# Nanobody replacements against CRISPR-associated endoribonuclease Cas2

Bacterial Cas2 target: MKTKKSKNSIIICYDISNTKVRTKFSKFLEKYGVRLQMSVFELEHSTRLLNVIEEQIKQYFEPLFEDCDSIFIFYTNLNKAVRYGASKHLDNGLIFLDFTEGG

Starting nanobody, numbered sequentially along the chain: QVQLQESGGGLVQAGGSLRLSCAASGNISDFYAIGWYRQAPGKEREFVAAIISEGRTNYADSVKGRFTISRDNAKNTVYLQMNSLKPEDTAVYYCASDAGDYWGQGTQVTVSS

This is the structural model for those sequences.
């Protein structure tokens, strides 16, 4: 295996019940990161980016949440991720988001 | 295409009241939420209040108990009743839909001490 670059990442997971709010949040995250699953995004670990994300959540998304809605932000190193199924193809480099190479 | 237009801003003494209106050109019932935001000079825009399609409301902590958001579907308008105004409430107030999809142009509120 080639030497993997240590990759400090932000993982954002969300469960937002209203479709308009969820779609807008998803589109917002697409500007800054890569979708790993339906409601899971990976972003570069950047203090500036995190400040932008958190301010947008606080001002524009969280006030519109239903009681069961949530966002989690995790700080992690994806080199330690254990992957099954289609997620094994996200590690291959050239087309990070494209499951057609993995599918 | 939706346009939002704020009105009702002005100069008021501390302790006074104002009512802001946000009139929509499109059908207001098509939005999940309509909210009010404000921006004071030199500060970031901040959330004030929102009314959600089922009538549920949410408020910033700094305005709870003083401000009331309401909606009149027949007039296609959302209102912000602002009572017990403080100089710290001085800002341009904006209405916006669905987490900022559409924004009004803003109305100035100035609260004199």
């Amino acid at each position: 295996m080639k030497t993997k670059k240590s990759k400090n990442s932000i993982i954002i997971c969300y469960d937002i019940s209203n479709t308009k709010v969820r779609t807008k949040f998803s589109k917002f995250l697409e500007k800054y990161g890569v979708r790993l699953q339906m409601s899971v995004f990976e972003l570069e670990h950047s203090t500036r980016l995190l400040n932008v994300i958190e301010e947008q959540i606080k001002q524009y998304f969280e006030p519109l949440f239903e009681d069961c809605d949530s966002i989690f932000i995790f700080y992690t190193n994806l080199n330690k991720a254990v992957r099954y199924g289609a997620s094994k193809h996200l590690d291959n480099g050239l087309i990070f988001l494209d499951f057609t190479e993995g599918g | 295409q939706v346009q939002l237009q704020e009105s009702g801003g002005g100069l008021v003494q501390a302790g006074g009241s104002l009512r802001l209106s946000c009139a929509a050109s499109g059908n207001i019932s098509d939005f999940y939420a309509i909210g009010w935001y404000r921006q004071a000079p030199g500060k970031e825009r901040e959330f004030v209040a929102a009314i959600i399609s089922e009538g549920r409301t949410n408020y910033a902590d700094s305005v709870k108990g003083r401000f009331t958001i309401s909606r009149d579907n027949a007039k296609n308008t959302v209102y912000l009743q602002m009572n017990s105004l403080k100089p710290e409430d001085t800002a341009v107030y904006y209405c916006a839909s669905d987490a900022g999809d559409y924004w009004g142009q803003g109305t100035q509120v100035t609260v004199s001490s």

All structures and binding outcomes here came from computation, not from measurement.

## 1. Candidate A33I/N58Q

A33I/N58Q ranked far worse than the starting nanobody, which remained the working design. The binder's A33 in CDR1 had rested against target L64, while N58 in CDR2 hydrogen-bonded to the backbone of target P63. The candidate could not be placed reliably. Both replacements added bulk beside the same target loop, so either may have crowded it.

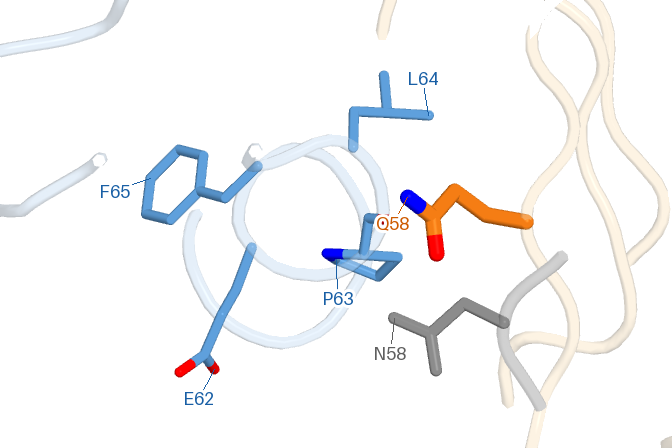
N58Q near target P63 and L64, with the old side chain gray, the new one orange and target residues blue. Each close-up shows one of several predicted models, with close polar atoms joined by dashes; the text follows the consensus of the predictions, so the two can differ.

## 2. Candidate A99R

A99R, in CDR3, was predicted to impair binding severely and was dropped. The alanine had touched target K24 and F61 and hydrogen-bonded to K24 through its backbone. With arginine, no dependable binding arrangement emerged. A long, positive side chain was probably a poor fit so close to the target's K20 and K24.

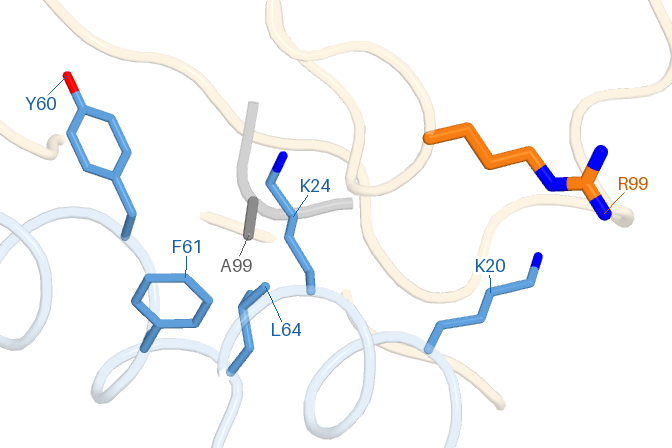
A99R laid onto the earlier pose, near target K20, K24 and F61.

## 3. Candidate F31I/E54D

F31I/E54D ranked about level with the working design and was not kept. CDR1 residue 31 only grazed target K20 with either side chain. In CDR2, the shorter aspartate removed the like-charge approach between binder E54 and target E66. However, the binder's Y32 lost its hydrogen bond to E66 and R56 lost its salt bridge there, perhaps cancelling any benefit.

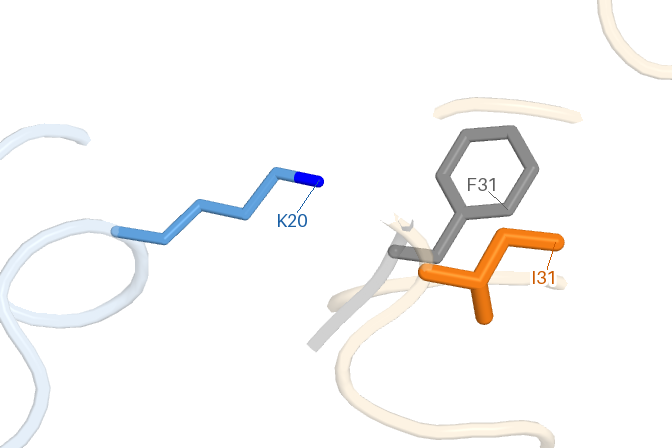
F31I beside target K20.

## 4. Candidate N58S

N58S was expected to enhance affinity and became the working design. Serine made the same hydrogen bond to the target's P63 backbone as asparagine had, so the contacts did not explain the gain. A smaller polar side chain may simply have fitted more easily against the loop.

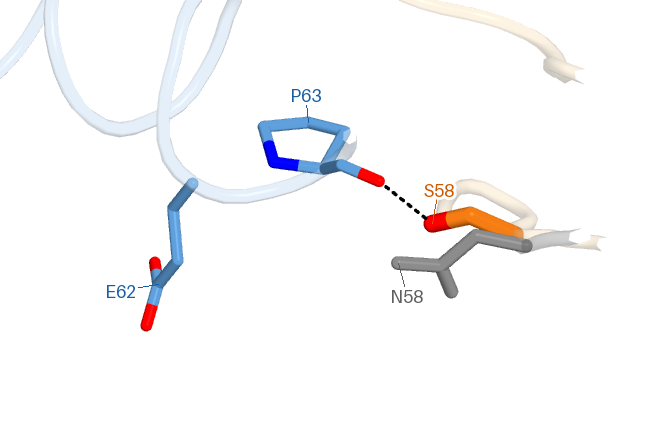
N58S beside target E62 and P63.

## 5. Candidate Y32L/A50G

Y32L/A50G was far inferior by the score and was discarded. The binder's Y32 in CDR1 had lain against target N18, V21 and L64, with hydrogen bonds to E66 and the L64 backbone. A50 in CDR2 had only brushed L64. The candidate's position on the target was uncertain. Leucine lacks both the ring and the hydroxyl, making it the likelier cause, although glycine could also have loosened the binder's structure.

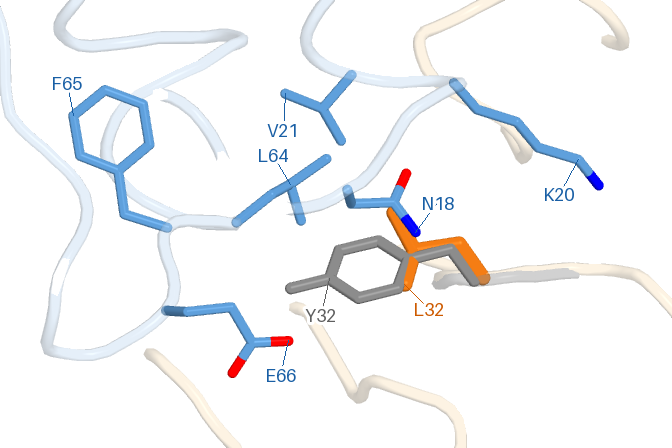
Y32L laid onto the earlier pose, among target N18, V21, L64 and E66.

## 6. Candidate G100Y

G100Y left predicted binding essentially unchanged, and the working design stayed as it was. The CDR3 glycine had scarcely reached target K24, whereas tyrosine settled against target Y60 and L64 and hydrogen-bonded to the Y60 backbone. The binder's framework Y37 also gained a hydrogen bond to the target's Q59 backbone, and A99 met target K20. Why these added contacts brought no advantage was unclear.

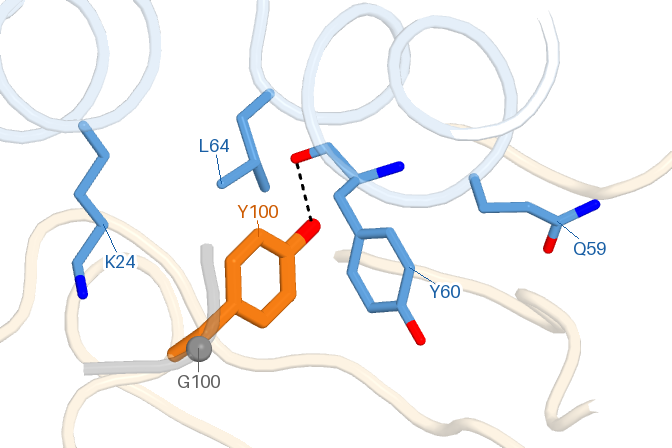
G100Y near target K24, Y60 and L64.

## 7. Candidate S58I/D101T

S58I/D101T was expected to reduce affinity sharply and was set aside. No trustworthy complex was obtained. Isoleucine could not offer serine's side-chain hydrogen bond to the target's P63 backbone, and neutral threonine could not replace the salt bridge from CDR3's D101 to target K24. Either loss could have been responsible.

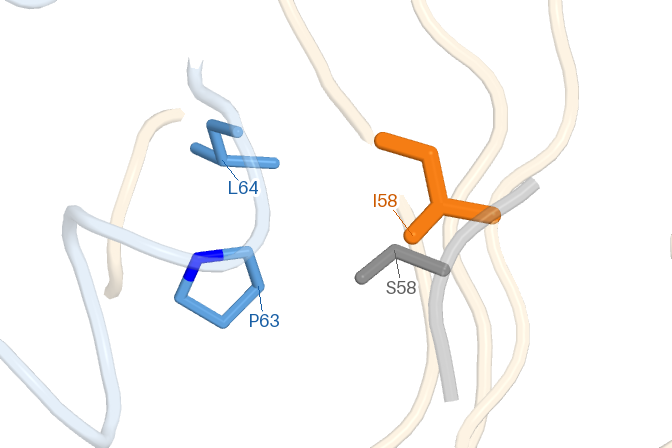
S58I beside target P63 and L64.

## 8. Candidate A99V/G100Y

A99V/G100Y was predicted to improve binding and became the working design. Where alanine had leaned on target K24, valine reached K20, V21, K24 and L64, and its backbone hydrogen-bonded to K24. Y100 repeated its contacts with target Y60 and L64, and binder Y37 again bonded to the Q59 backbone. The binder's D101 gained a salt bridge to target K20, and R56 came against target E66.

Because G100Y alone had been neutral, valine evidently made the difference, probably by filling a nonpolar space lined partly by the lysines' carbon chains. Whether it needed the tyrosine was not tested.

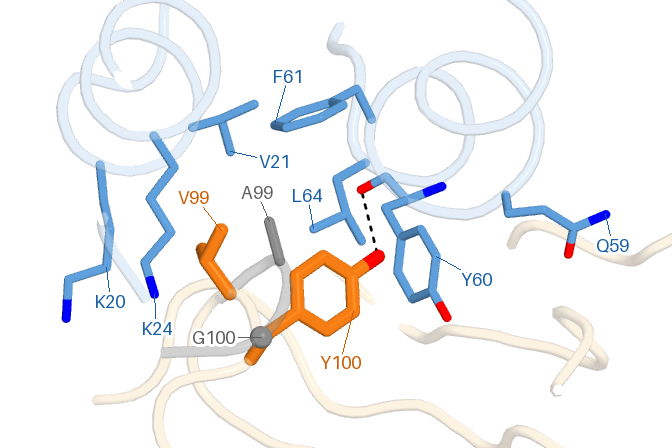
A99V/G100Y among target K20, V21, K24, Y60 and L64.

## 9. Candidate R56Y/Y100R

R56Y/Y100R ranked far below the working design and was not adopted. The binder's R56 in CDR2 had touched target E66, hydrogen-bonded to the F65 backbone and formed a salt bridge with D67. The candidate found no convincing placement. It had removed a positive charge from an acidic loop and put one where Y100 covered target Y60 and L64, both plausible mismatches.

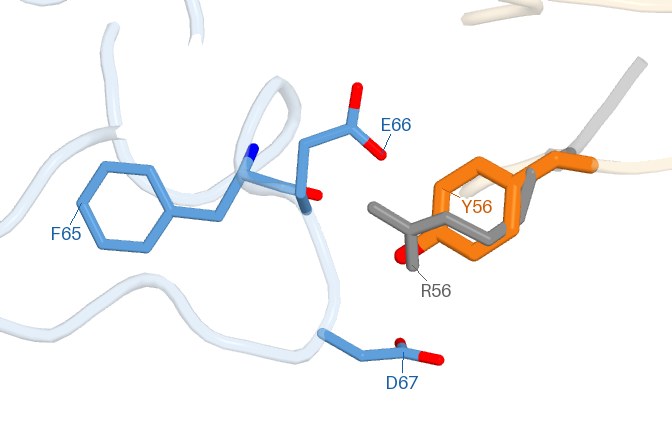
R56Y laid onto the earlier pose, beside target F65, E66 and D67.

## 10. Candidate A33G/Y100I

Predicted binding was greatly impaired by A33G/Y100I, so neither replacement was kept. Without alanine's methyl group, residue 33 hardly met target L64. I100 still touched target Y60 but lost L64 and the hydrogen bond to the Y60 backbone. Binder V99 shifted toward target F61, giving up its K20 contact and K24 hydrogen bond. Although binder Y32 gained contact with L64, both replacements had withdrawn from that leucine, which may explain the decline.

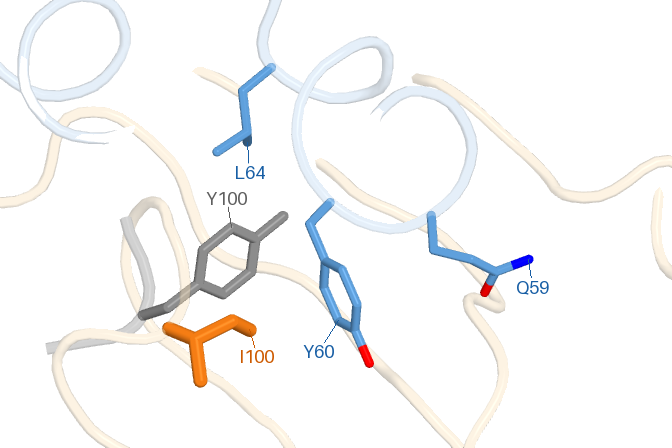
Y100I near target Q59, Y60 and L64.

## 11. Candidate S53F/D98P

S53F/D98P proved much inferior by the score and was dropped. The binder's S53 in CDR2 had no lasting target contact, but D98 in CDR3 had lain against target K20 and formed a salt bridge with it. The modelled complex was too uncertain to interpret. Proline removed the charge and would constrain the loop, making it the stronger suspect, though S53F was not tested separately.

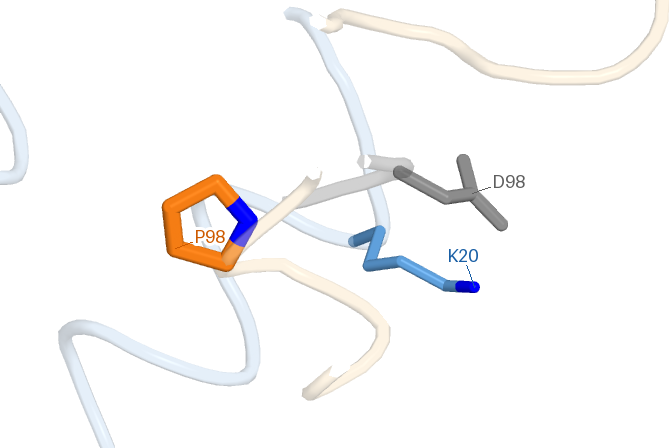
D98P laid onto the earlier pose, beside target K20.

## 12. Candidate I52F/Y100I

I52F/Y100I ranked worse, and the working design was retained. In CDR2, F52 touched target L64 just as isoleucine had. I100 again kept only its contact with target Y60, and V99 again met target F61. The binder also lost the contacts from A33 to L64 and R56 to E66, along with Y37's bond to the Q59 backbone. Both Y100I candidates had declined, suggesting that isoleucine lacked tyrosine's reach and hydrogen bonding, although each carried another replacement.

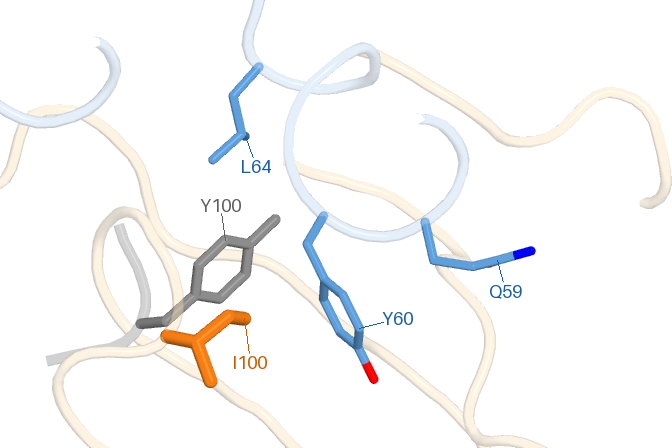
Y100I, from the I52F/Y100I candidate, near target Y60 and L64.

## 13. Candidate I34M/R56K

I34M/R56K was superior by the score and became the working design. CDR1 residue 34 made no regular target contact before or after. K56 preserved arginine's hydrogen bond to the target's F65 backbone and salt bridge to D67, but no longer lay against E66. Binder Y32 also lost its hydrogen bond to E66. The contacts therefore did not account for the gain, which could have come from lysine's slimmer tip or from methionine adjusting the nanobody's interior.

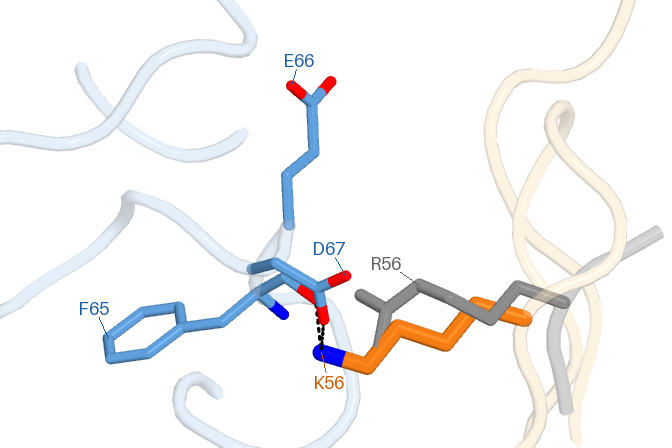
R56K beside target F65, E66 and D67.

## 14. Candidate Y32F/Y100L

A large reduction in affinity was expected for Y32F/Y100L, which was discarded. F32 still met target N18 and V21 but lost L64, including the backbone hydrogen bond. L100 touched target Y60 without bonding to its backbone or reaching L64. The whole binder shifted, losing Y37's bond to target Q59, V99's bond to K24 and D101's salt bridge to K20. Together, the two tyrosines seemed to have held it in register.

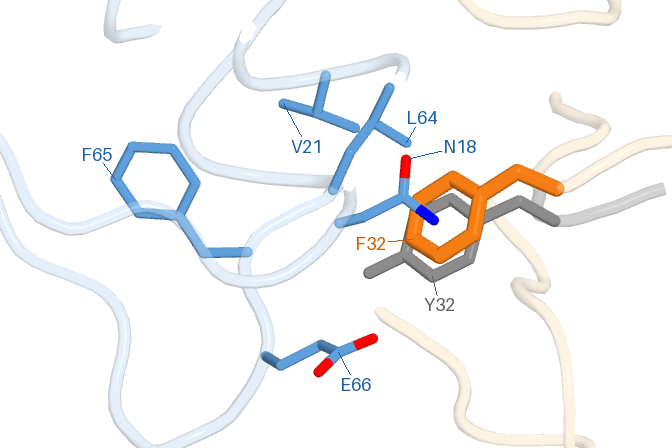
Y32F among target N18, V21 and L64.

## 15. Candidate Y32F/S58N

Y32F/S58N ranked far worse and was not carried forward. Its placement on the target was unreliable. Phenylalanine lacked the hydroxyl that presumably bonded Y32 to the target's L64 backbone, and S58N undid an earlier gain at a position where serine now nestled against target P63. Since earlier designs had been placed successfully with N58, the missing hydroxyl probably contributed.

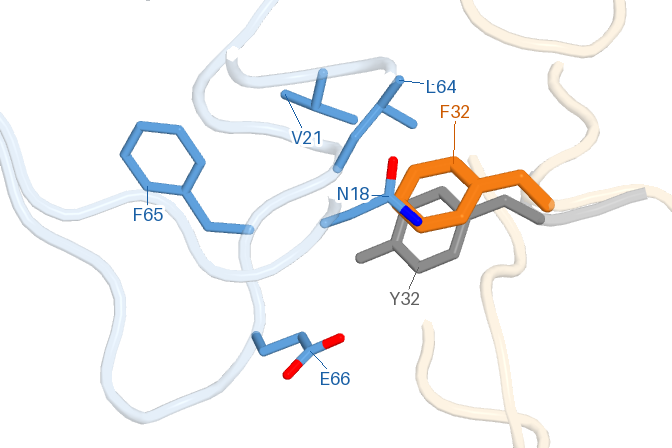
Y32F laid onto the earlier pose, near target N18, V21 and L64.

## 16. Candidate E54K

Expected affinity held roughly steady with E54K, and the replacement was not kept. The binder's E54 had no persistent target contact in the working design. Lysine formed a salt bridge with target E66, while framework W103 lost contact with target Y60. That loss may have offset the gain, or the charge pair may have been worth little in competition with water.

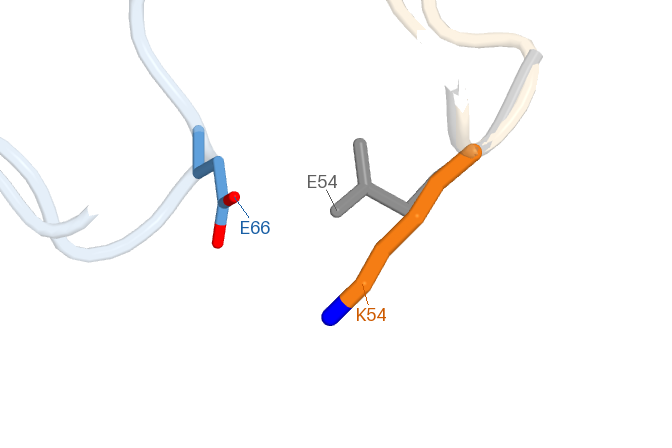
E54K beside target E66.

## 17. Candidate Y32H/D98A

Y32H/D98A was predicted to impair binding greatly, leaving the working design unchanged. H32 kept the contacts with target N18 and V21 and the hydrogen bond to the L64 backbone. It added a hydrogen bond to N18 and contact with E66, but no longer rested on L64. A98 lost the salt bridge to target K20 and only skimmed it. The binder also lost V99's bond to K24 and W103's contact with Y60. With histidine preserving much of tyrosine's role, the missing charge at 98 was the likelier cause, though this was not isolated.

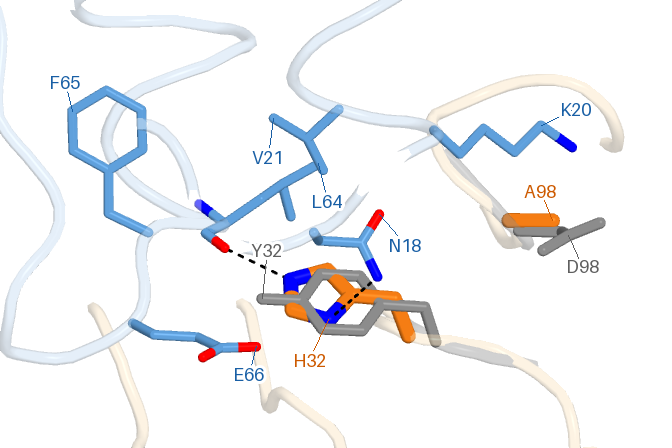
Y32H/D98A among target N18, K20, V21, L64 and E66.

## The final design and what Cas2 wants

The best design was candidate 13, carrying I34M/R56K/N58S/A99V/G100Y. It ranked far better than the start, and its interface was predicted with confidence.

Final sequence: QVQLQESGGGLVQAGGSLRLSCAASGNISDFYAMGWYRQAPGKEREFVAAIISEGKTSYADSVKGRFTISRDNAKNTVYLQMNSLKPEDTAVYYCASDVYDYWGQGTQVTVSS

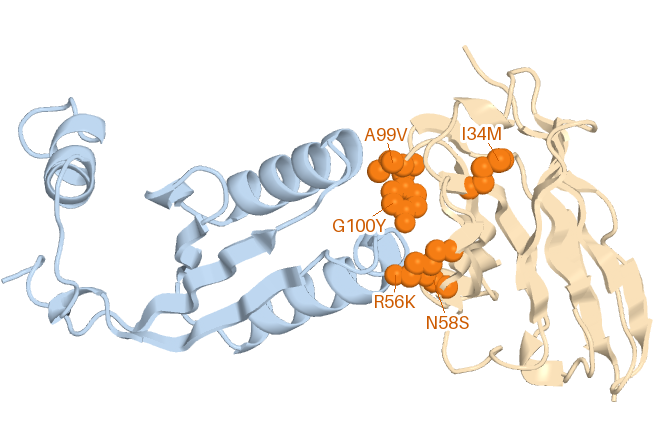
The final complex, with Cas2 pale blue, the nanobody pale orange and the side chains that differ from the start as orange spheres.

The predictions favored a snug, largely nonpolar cover over target L64, supplied by the binder's Y32, A33, I52, V99 and Y100. Compact valine suited position 99. Tyrosines at 32 and 100 combined ring contacts with hydrogen bonds to the target backbone, although Y100 helped only in the company of V99, if at all. Framework Y37, F47 and W103 completed the surface over target Q59, Y60 and P63, but were never varied.

Around this center, the predictions favored acidic binder residues at 98 and 101 facing target K20 and K24, lysine at 56 facing target D67, and a small hydrogen-bonding serine at 58 beside target P63. Changes at binder positions 31 and 54 made little difference.

The clearest thing to avoid was arginine at 99. Candidates also ranked poorly when they replaced either tyrosine, changed the size of A33, enlarged residue 58 or removed the charge at 56, 98 or 101, though all of that evidence came from paired replacements.